Design review of a minibinder against a PadR family regulator

The target was a PadR family DNA-binding transcriptional regulator from Eubacteriales, or possibly one domain of it.

Target sequence: MEAKLVTEMSRGYLQLIVLELLDEPIHGYGLLKKLREIGYDSVEANTLYPLLCRFEKNDWAQSQWLLTEGQPQKQYKITETGSEIRRQLNYLWEQQCEIMKKVKGRLDD

Starting binder sequence: SSSLERKLRRLLRAARKLESREDRAIVLRIVRRMREVAARSDGGRPITPEIVVEVLNEYKDEISPRILALFDAFAADDDDDDDD

Folding the sequences together gives this model.
């Protein structure tokens, strides 16, 4: 079991992953389901919902309770500010990938 | 309909398991507000999805992440009946 290691690794980029999932309006339960589908089984409500609340406080996401097919849903969507943050996080992620290549000795020059 | 009442009963049962007394009280206040809004019509009316949306937006600033998770699960609850 590597739950502790998964937790430490995921902290670095969970925000990016969730911001990517917010391109289309989606509710919290749908986010949990998508995270599980991509292999993030360890992310549960007690981790996701505080993150979403923080995104909203920072204006990275916005939300509203709406009727969707007759059912109440709180839907989240990335904001323009959140899209800018996502772009910066993607750039940082690409830099980390290059650093890891150097560490592993895959330098071609 | 009795479907929404079943969902509300399940939500209230789940709310009793919240560790925070404040969170439990806020959930009760939200549901009581839904009943107040529903009762305003002459003769009273059952709580409707529109009322749920209205009240949840009204309480937006008082909903902690734990309460949010509770209502999100309630909203996702399938009305063709769960798997009891």
């Amino acid at each position: 079991m590597e739950a502790k290691l998964v937790t430490e690794m995921s902290r670095g980029y969970l925000q990016l992953i969730v911001l990517e999932l917010l391109d289309e309006p989606i509710h919290g339960y749908g986010l949990l389901k998508k995270l599980r589908e991509i292999g993030y089984d360890s992310v549960e409500a007690n981790t996701l919902y505080p993150l979403l609340c923080r995104f909203e406080k920072n204006d990275w996401a916005q939300s509203q309770w709406l009727l969707t097919e007759g059912q109440p849903q709180k839907q989240y969507k990335i904001t323009e500010t959140g899209s800018e943050i996502r772009r910066q996080l993607n750039y940082l992620w690409e830099q980390q990938c290059e650093i890891m290549k150097k560490v592993k000795g895959r330098l071609d020059d | 309909s009795s479907s929404l009442e079943r969902k509300l009963r399940r939500l209230l049962r789940a709310a009793r398991k919240l560790e925070s007394r404040e969170d439990r009280a806020i959930v009760l206040r939200i549901v009581r507000r839904m009943r107040e809004v529903a009762a305003r019509s002459d003769g009273g009316r059952p709580i409707t999805p529109e009322i749920v949306v209205e009240v949840l937006n009204e309480y937006k600033d008082e909903i902690s992440p734990r309460i949010l998770a509770l209502f999100d699960a309630f909203a996702a609850d399938d009305d063709d009946d769960d798997d009891d």

All structures described here were computer models, and the effects on binding were predicted from them rather than measured.

Round 1 made A75I in the starting design, the initial reference, and predicted binding stayed put. Binder Ala75, on helix 4, had only grazed target Trp65, Gln71 and Pro72. Isoleucine rested against Pro72, but binder Lys7 lost its hydrogen bond to target Gln71 and binder Ala76 came away from target Tyr29. The gain and the losses may have cancelled, and the edit was dropped.

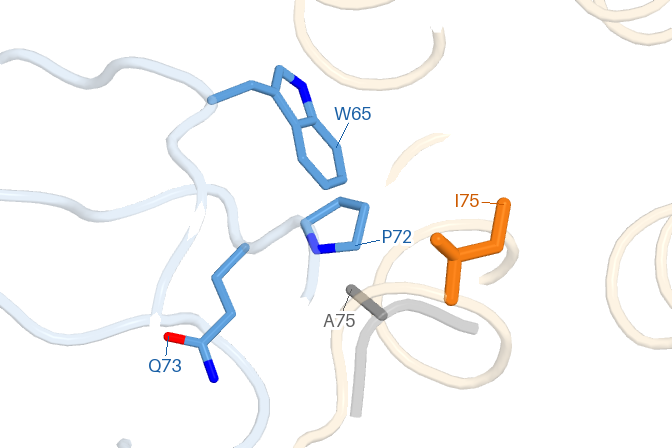
A75I beside target Trp65, Pro72 and Gln73, with the old side chain in gray, the new one in orange and target residues in blue. Each close-up shows one of several predicted models, with close polar atoms joined by dashes; the description keeps to bonds found in a majority of the models.

As for L56F/L68F in round 2, predicted binding suffered. At binder position 56, on helix 3, phenylalanine met target Trp65 as leucine had. At position 68, on helix 4, it kept target Lys74 but exchanged Tyr49 for Cys53 and Tyr76, while binder Ala75 gained contact with target Trp65. The bulkier rings may have fitted less well, though neither edit could be blamed alone. Both leucines stayed.

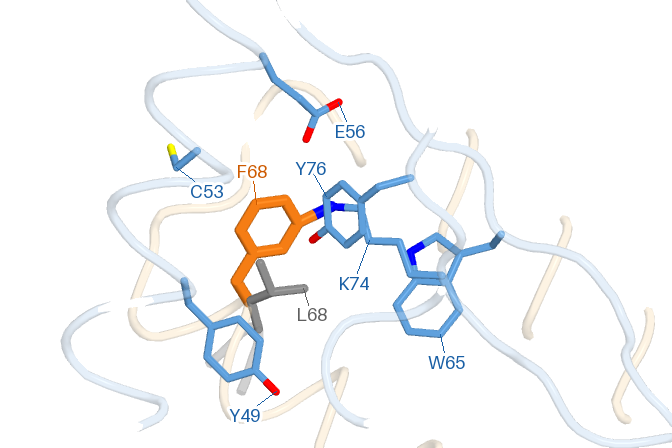
L68F among target Tyr49, Cys53, Trp65, Lys74 and Tyr76.

Round 3, L56I: computed binding deteriorated sharply versus the reference. Binder residue 56 still lay against target Trp65, but its neighbours on helix 3 lost ground. Val53 left target Leu66, and Asn57 lost both its packing against target Trp65 and its hydrogen bond to that residue's backbone. Isoleucine matches leucine in size but branches closer to the backbone, which suggested that shape mattered here as well as hydrophobicity. The edit was rejected.

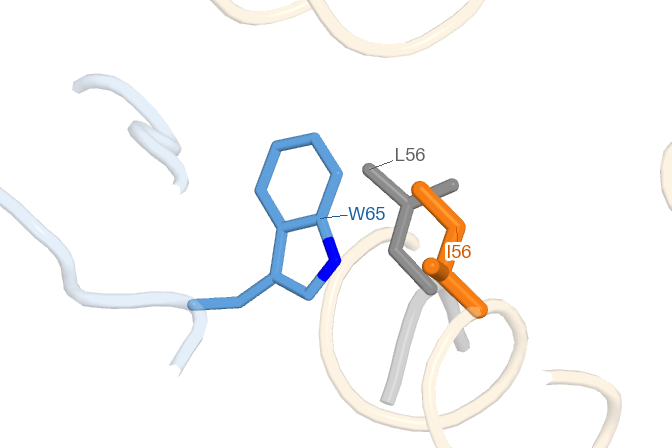
L56I next to target Trp65.

With A69V in place in round 4, predicted binding rose. Binder residue 69, on helix 4, touched target Tyr49 before and after, and the only change elsewhere was that binder Leu68 lost contact with target Lys74. The contacts did not explain the gain, although a larger nonpolar side chain could plausibly cover more of the tyrosine ring. This design became the reference.

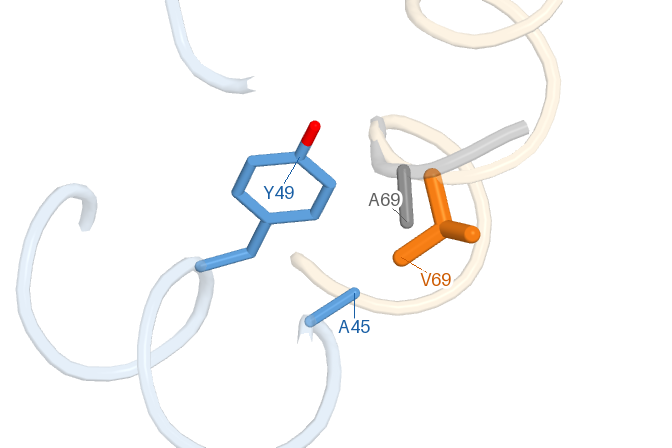
A69V near target Ala45 and Tyr49.

When round 5 made K60Q/V69M/A76R, modelled binding to the target went up. On binder helix 3, Gln60 gave up the salt bridge that lysine had formed with target Glu56, kept the hydrogen bond to the backbone of target Ser63 and added one to its side chain. On helix 4, the long, flexible Met69 retained target Tyr49 and also reached Ala45 and Asn46. Binder Arg76 lay against target Tyr29, where alanine had made no consistent contact in the reference. This round could not separate the contributions, and all three edits were carried forward.

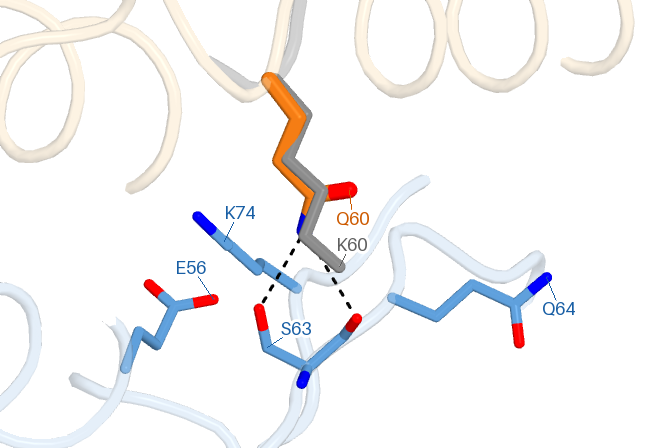
K60Q with target Glu56, Ser63, Gln64 and Lys74.

In the case of D83M, round 6, predicted binding was essentially unaffected. Position 83 sat in the binder's acidic tail, and neither aspartate nor methionine held on to the target. Elsewhere, binder Ala75 met target Pro72, and binder Asp77 touched and hydrogen-bonded to target Gln71. These additions brought no evident benefit, and the edit was left out.

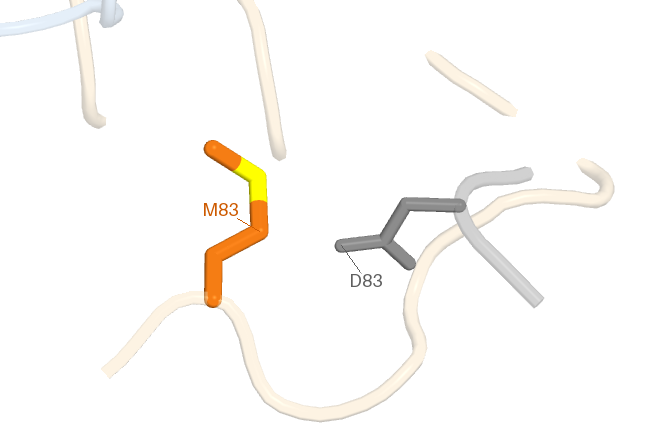
D83M, with the old binder laid onto the new pose and no target residue near enough to draw.

Round 7, D72E: expected binding held steady versus the reference. Binder Asp72, on helix 4, had rested against target Tyr49 and formed hydrogen bonds to it and to the backbone of target Tyr29. Glutamate, with the same charge and one more methylene, kept the packing but lost the hydrogen bonds, implying that those particular bonds were dispensable. Asp72 was retained.

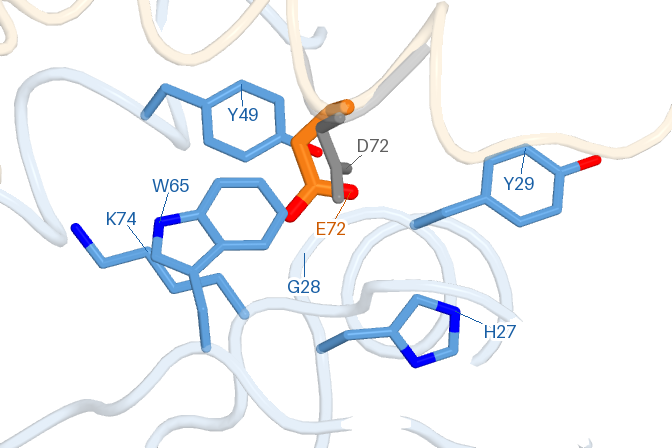
D72E among target Gly28, Tyr29, Tyr49, Trp65 and Lys74.

With E50S/V53T/L68Y in place in round 8, computed binding fell. On binder helix 3, the short Ser50 scarcely reached target Leu67, against which glutamate had lain. Thr53 kept valine's contacts with target Trp65 and Leu66 but lost Leu67 and Pro72, and binder Pro49 also left Leu67. Binder Tyr68 kept target Tyr49, added Trp65, Lys74 and Tyr76, and hydrogen-bonded to the Gly28 backbone, while binder Gln60 gained a hydrogen bond to target Glu56. Thinner nonpolar cover around target Leu67 may have outweighed these additions, or the tyrosine may itself have fitted poorly. None of the edits was kept.

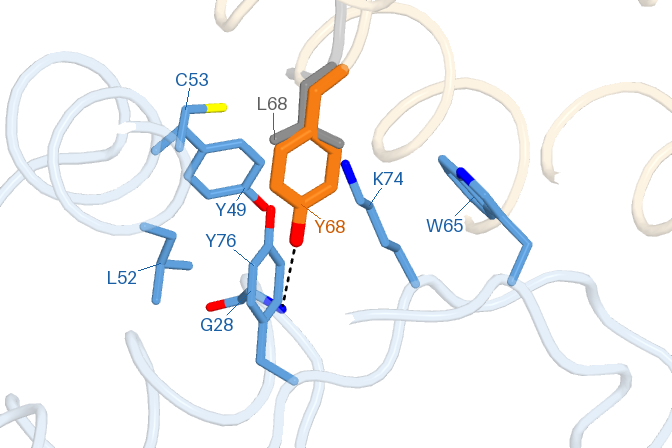
L68Y with target Gly28, Tyr49, Trp65, Lys74 and Tyr76.

When N57Y/L68R/D72R was made in round 9, predicted binding went down steeply. In the reference, binder Asn57 had touched target Trp65 and bonded to its backbone, while binder Leu68 and Asp72 both engaged target Tyr49. The variant could not be placed reliably on the target, so its contacts were unknown. Putting arginines near the positively charged target Lys74 was one possible cause, and replacing the compact asparagine with a large ring was another. The reference stood.

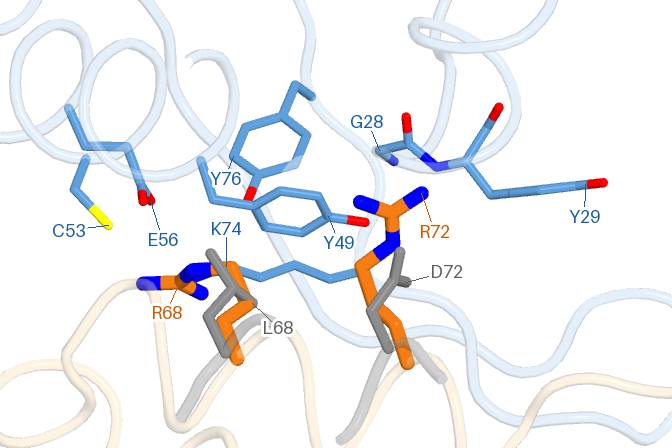
D72R and L68R, with the variant laid onto the earlier design's pose, near target Tyr29, Tyr49, Glu56, Lys74 and Tyr76.

As for K7R/I63Q in round 10, modelled binding improved. On binder helix 1, Lys7 had only brushed target Gln71, whereas arginine formed a hydrogen bond with it. In the loop between helices 3 and 4, Ile63 had lacked a lasting partner, and glutamine's amide hydrogen-bonded to target Trp65. Binder Arg66 also gained a hydrogen bond to target Asn46 as binder Met69 lost touch with that residue. The new polar contacts probably helped, though neither edit was tested alone. Both entered the reference.

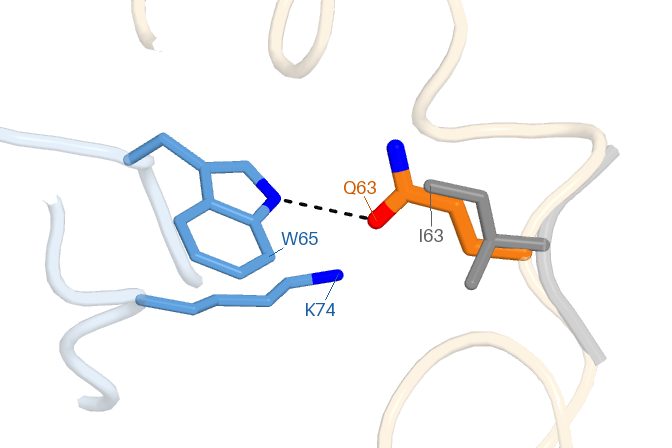
I63Q beside target Trp65 and Lys74.

Round 11, I67V: predicted binding held about even with the reference. Binder position 67 lay on helix 4, but neither isoleucine nor the smaller valine engaged the target consistently. Binder Pro49 picked up target Pro72 and binder Met69 regained target Asn46, to no apparent advantage. Ile67 stayed.

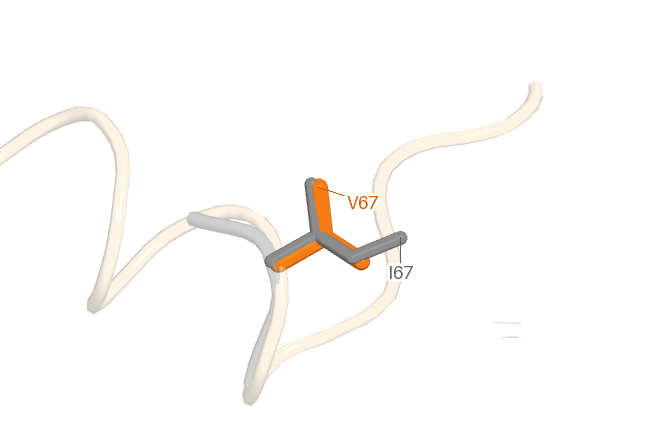
I67V, with no target residue close enough to show.

With V52I/L68W/D72M in place in round 12, expected binding fell a long way. Binder residue 52, on helix 3, kept its contact with target Pro72. Binder Trp68 retained target Lys74 but left Tyr49 for Cys53, Glu56 and Tyr76. Binder Met72 lay against target Tyr49, Trp65, Lys74 and Tyr76, without aspartate's hydrogen bond to Tyr49. Although binder Pro49, Met69 and Ala75 gained packing, the hydrogen bonds from binder Gln63 and Arg66 disappeared, and binder Pro65 came off target Tyr49. The added bulk may have unseated the start of helix 4 and the loop before it. The edits were discarded.

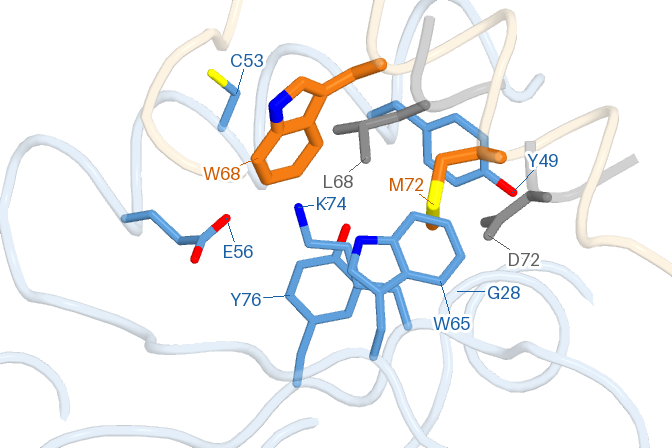
L68W and D72M among target Tyr49, Cys53, Glu56, Trp65, Lys74 and Tyr76.

Round 13 made L56E/N57R/R76F, and computed binding went down heavily. Binder Leu56 and Asn57 had both held target Trp65, and binder Arg76 had leaned on target Tyr29. No trustworthy arrangement of the new complex emerged. Charged side chains seemed a poor match for the close packing around the tryptophan, but a cost from Phe76 could not be excluded. The reference was unchanged.

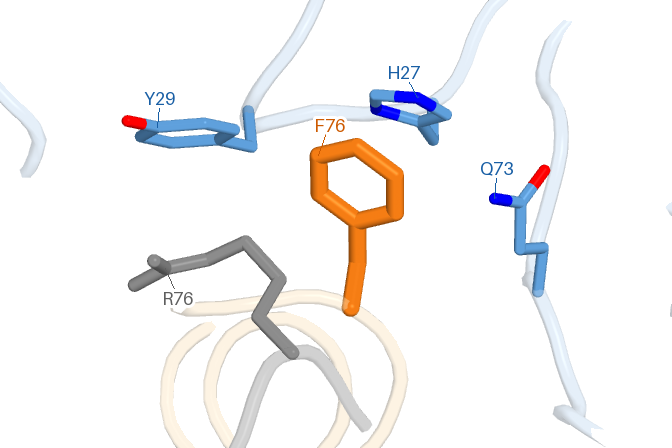
R76F with target His27, Tyr29 and Gln73.

In the case of L56I/Q60M, round 14, predicted binding suffered badly. Binder Ile56 still touched target Trp65. Binder Met60 lay against target Ser63 and Lys74 but did not reproduce glutamine's hydrogen bonds to them. The bonds from binder Gln63 and Arg66 were also lost, while binder Leu68 gained target Cys53 and binder Ala75 gained target Trp65. Since L56I alone had been very costly in round 3, it may have accounted for much of this loss, leaving methionine's share uncertain. Neither edit was adopted.

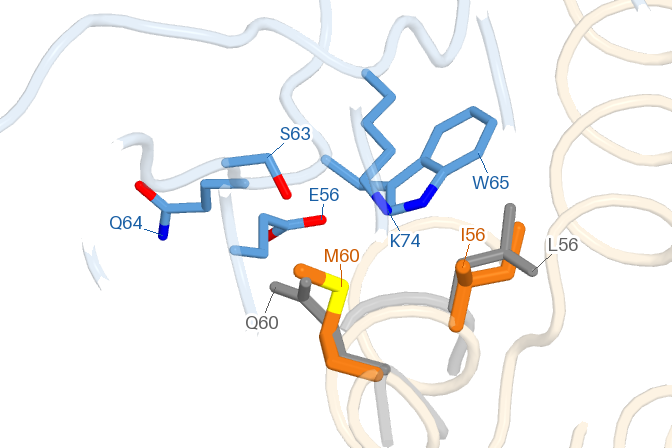
Q60M and L56I near target Glu56, Ser63, Trp65 and Lys74.

Round 15, A75G: modelled binding held steady versus the reference. Removing the methyl group at binder position 75 ended a faint contact with target Trp65 and left equally faint ones with Gln71 and Pro72. Together with round 1, this suggested a marginal position that tolerated either a larger or a smaller residue. Alanine remained.

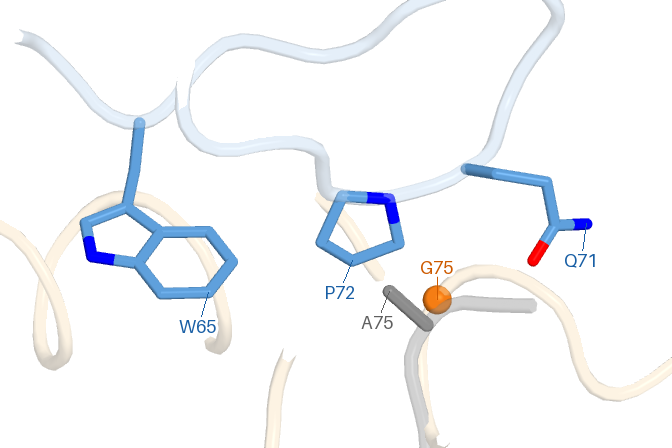
A75G beside target Trp65, Gln71 and Pro72.

With L28R in place in round 16, predicted binding stayed level. Binder position 28, on helix 2, had no regular contact with the target as either leucine or arginine, which probably explained why a new charge made so little difference. The edit was not taken forward.

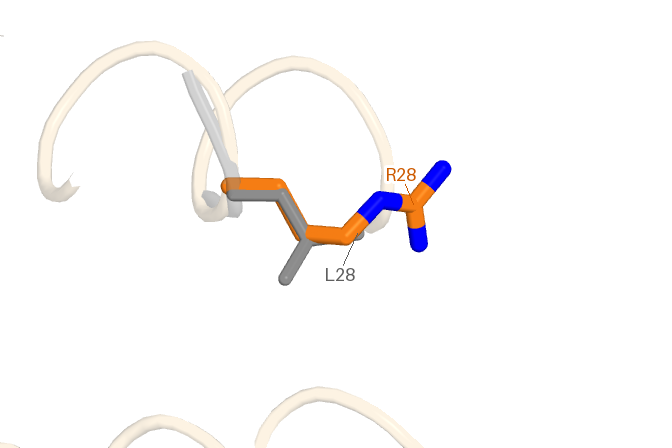
L28R, with no target residue within drawing distance.

When round 17 made D80P, expected binding stayed put. Proline removed a negative charge and restricted the backbone of the binder's tail, but neither residue settled against the target. As in round 6, the tail appeared to offer little, and Asp80 was kept.

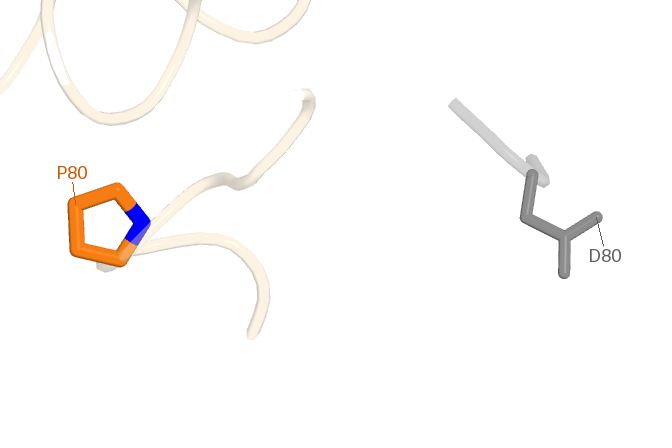
D80P, with the old binder laid onto the new pose and no target residue close enough to appear.

As for Q60K/R76A in round 18, computed binding was largely unaffected. Binder Lys60 kept the hydrogen bond to the backbone of target Ser63 but lost glutamine's bonds to the Ser63 and Lys74 side chains. Binder Ala76 touched target Tyr29 as arginine had. Undoing these two edits from round 5 at no clear cost pointed to V69M as the likely source of that gain, although the reference had since acquired K7R/I63Q. The reversions were not adopted.

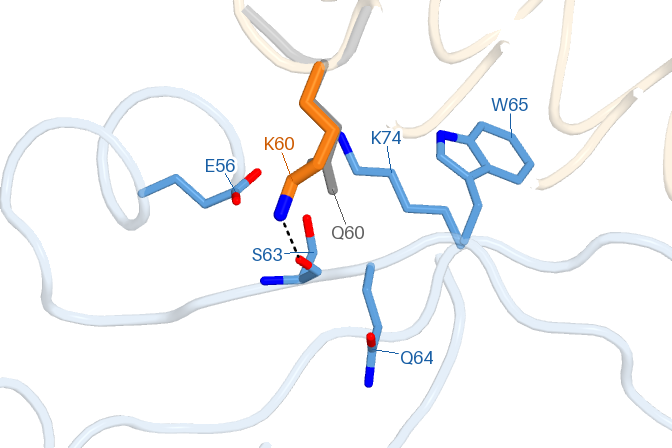
Q60K with target Glu56, Ser63, Gln64 and Lys74.

The best design overall was the reference set in round 10, which differed from the start by K7R/K60Q/I63Q/A69M/A76R. Its predicted binding was far better than that of the starting design, and its interface was modelled with confidence.

Final binder sequence: SSSLERRLRRLLRAARKLESREDRAIVLRIVRRMREVAARSDGGRPITPEIVVEVLNEYQDEQSPRILMLFDAFARDDDDDDDD

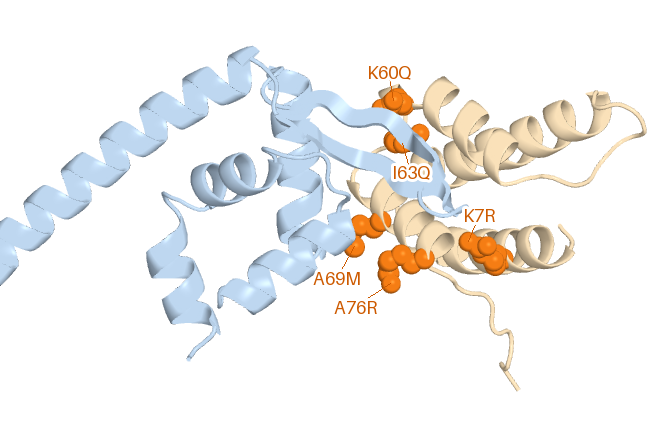
The whole final complex, with the target in pale blue, the binder in pale orange and the side chains that differ from the start as orange spheres.

The predictions favored a binder that covered two patches of the target. The first, around target Trp65, Leu66, Leu67 and Pro72, was met by binder Glu50, Val52, Val53, Leu56 and Asn57 on helix 3, with Phe71 from helix 4. The preferred arrangement was compact nonpolar packing, with the asparagine bonding to the Trp65 backbone. Leucine at binder position 56 was the clearest preference, since even isoleucine was heavily penalized. The second patch, around target Tyr49, was met by binder Pro65, Leu68, Met69 and Asp72 on helix 4. Position 69 rewarded a nonpolar side chain larger than alanine, with methionine probably the best of those tried, and position 72 accepted either acidic residue.

Around these patches, the predictions favored the pair of binder Arg7 and Gln63, which hydrogen-bonded to target Gln71 and Trp65 and were accompanied by a bond from binder Arg66 to target Asn46. Glutamine or lysine at binder position 60 reached the target Ser63 backbone, and arginine or alanine served at 76. The edits at binder positions 28, 67, 75, 80 and 83 made little difference. The predictions argued against isoleucine at 56 and, less certainly because these edits came only in combinations, against charge at 56 or 57, tyrosine at 57, small polar residues at 50 and 53, aromatics or arginine at 68, and loss of the acid at 72. Aromatic side chains at 68 touched more of the target than leucine did, yet every design carrying one was predicted to bind worse.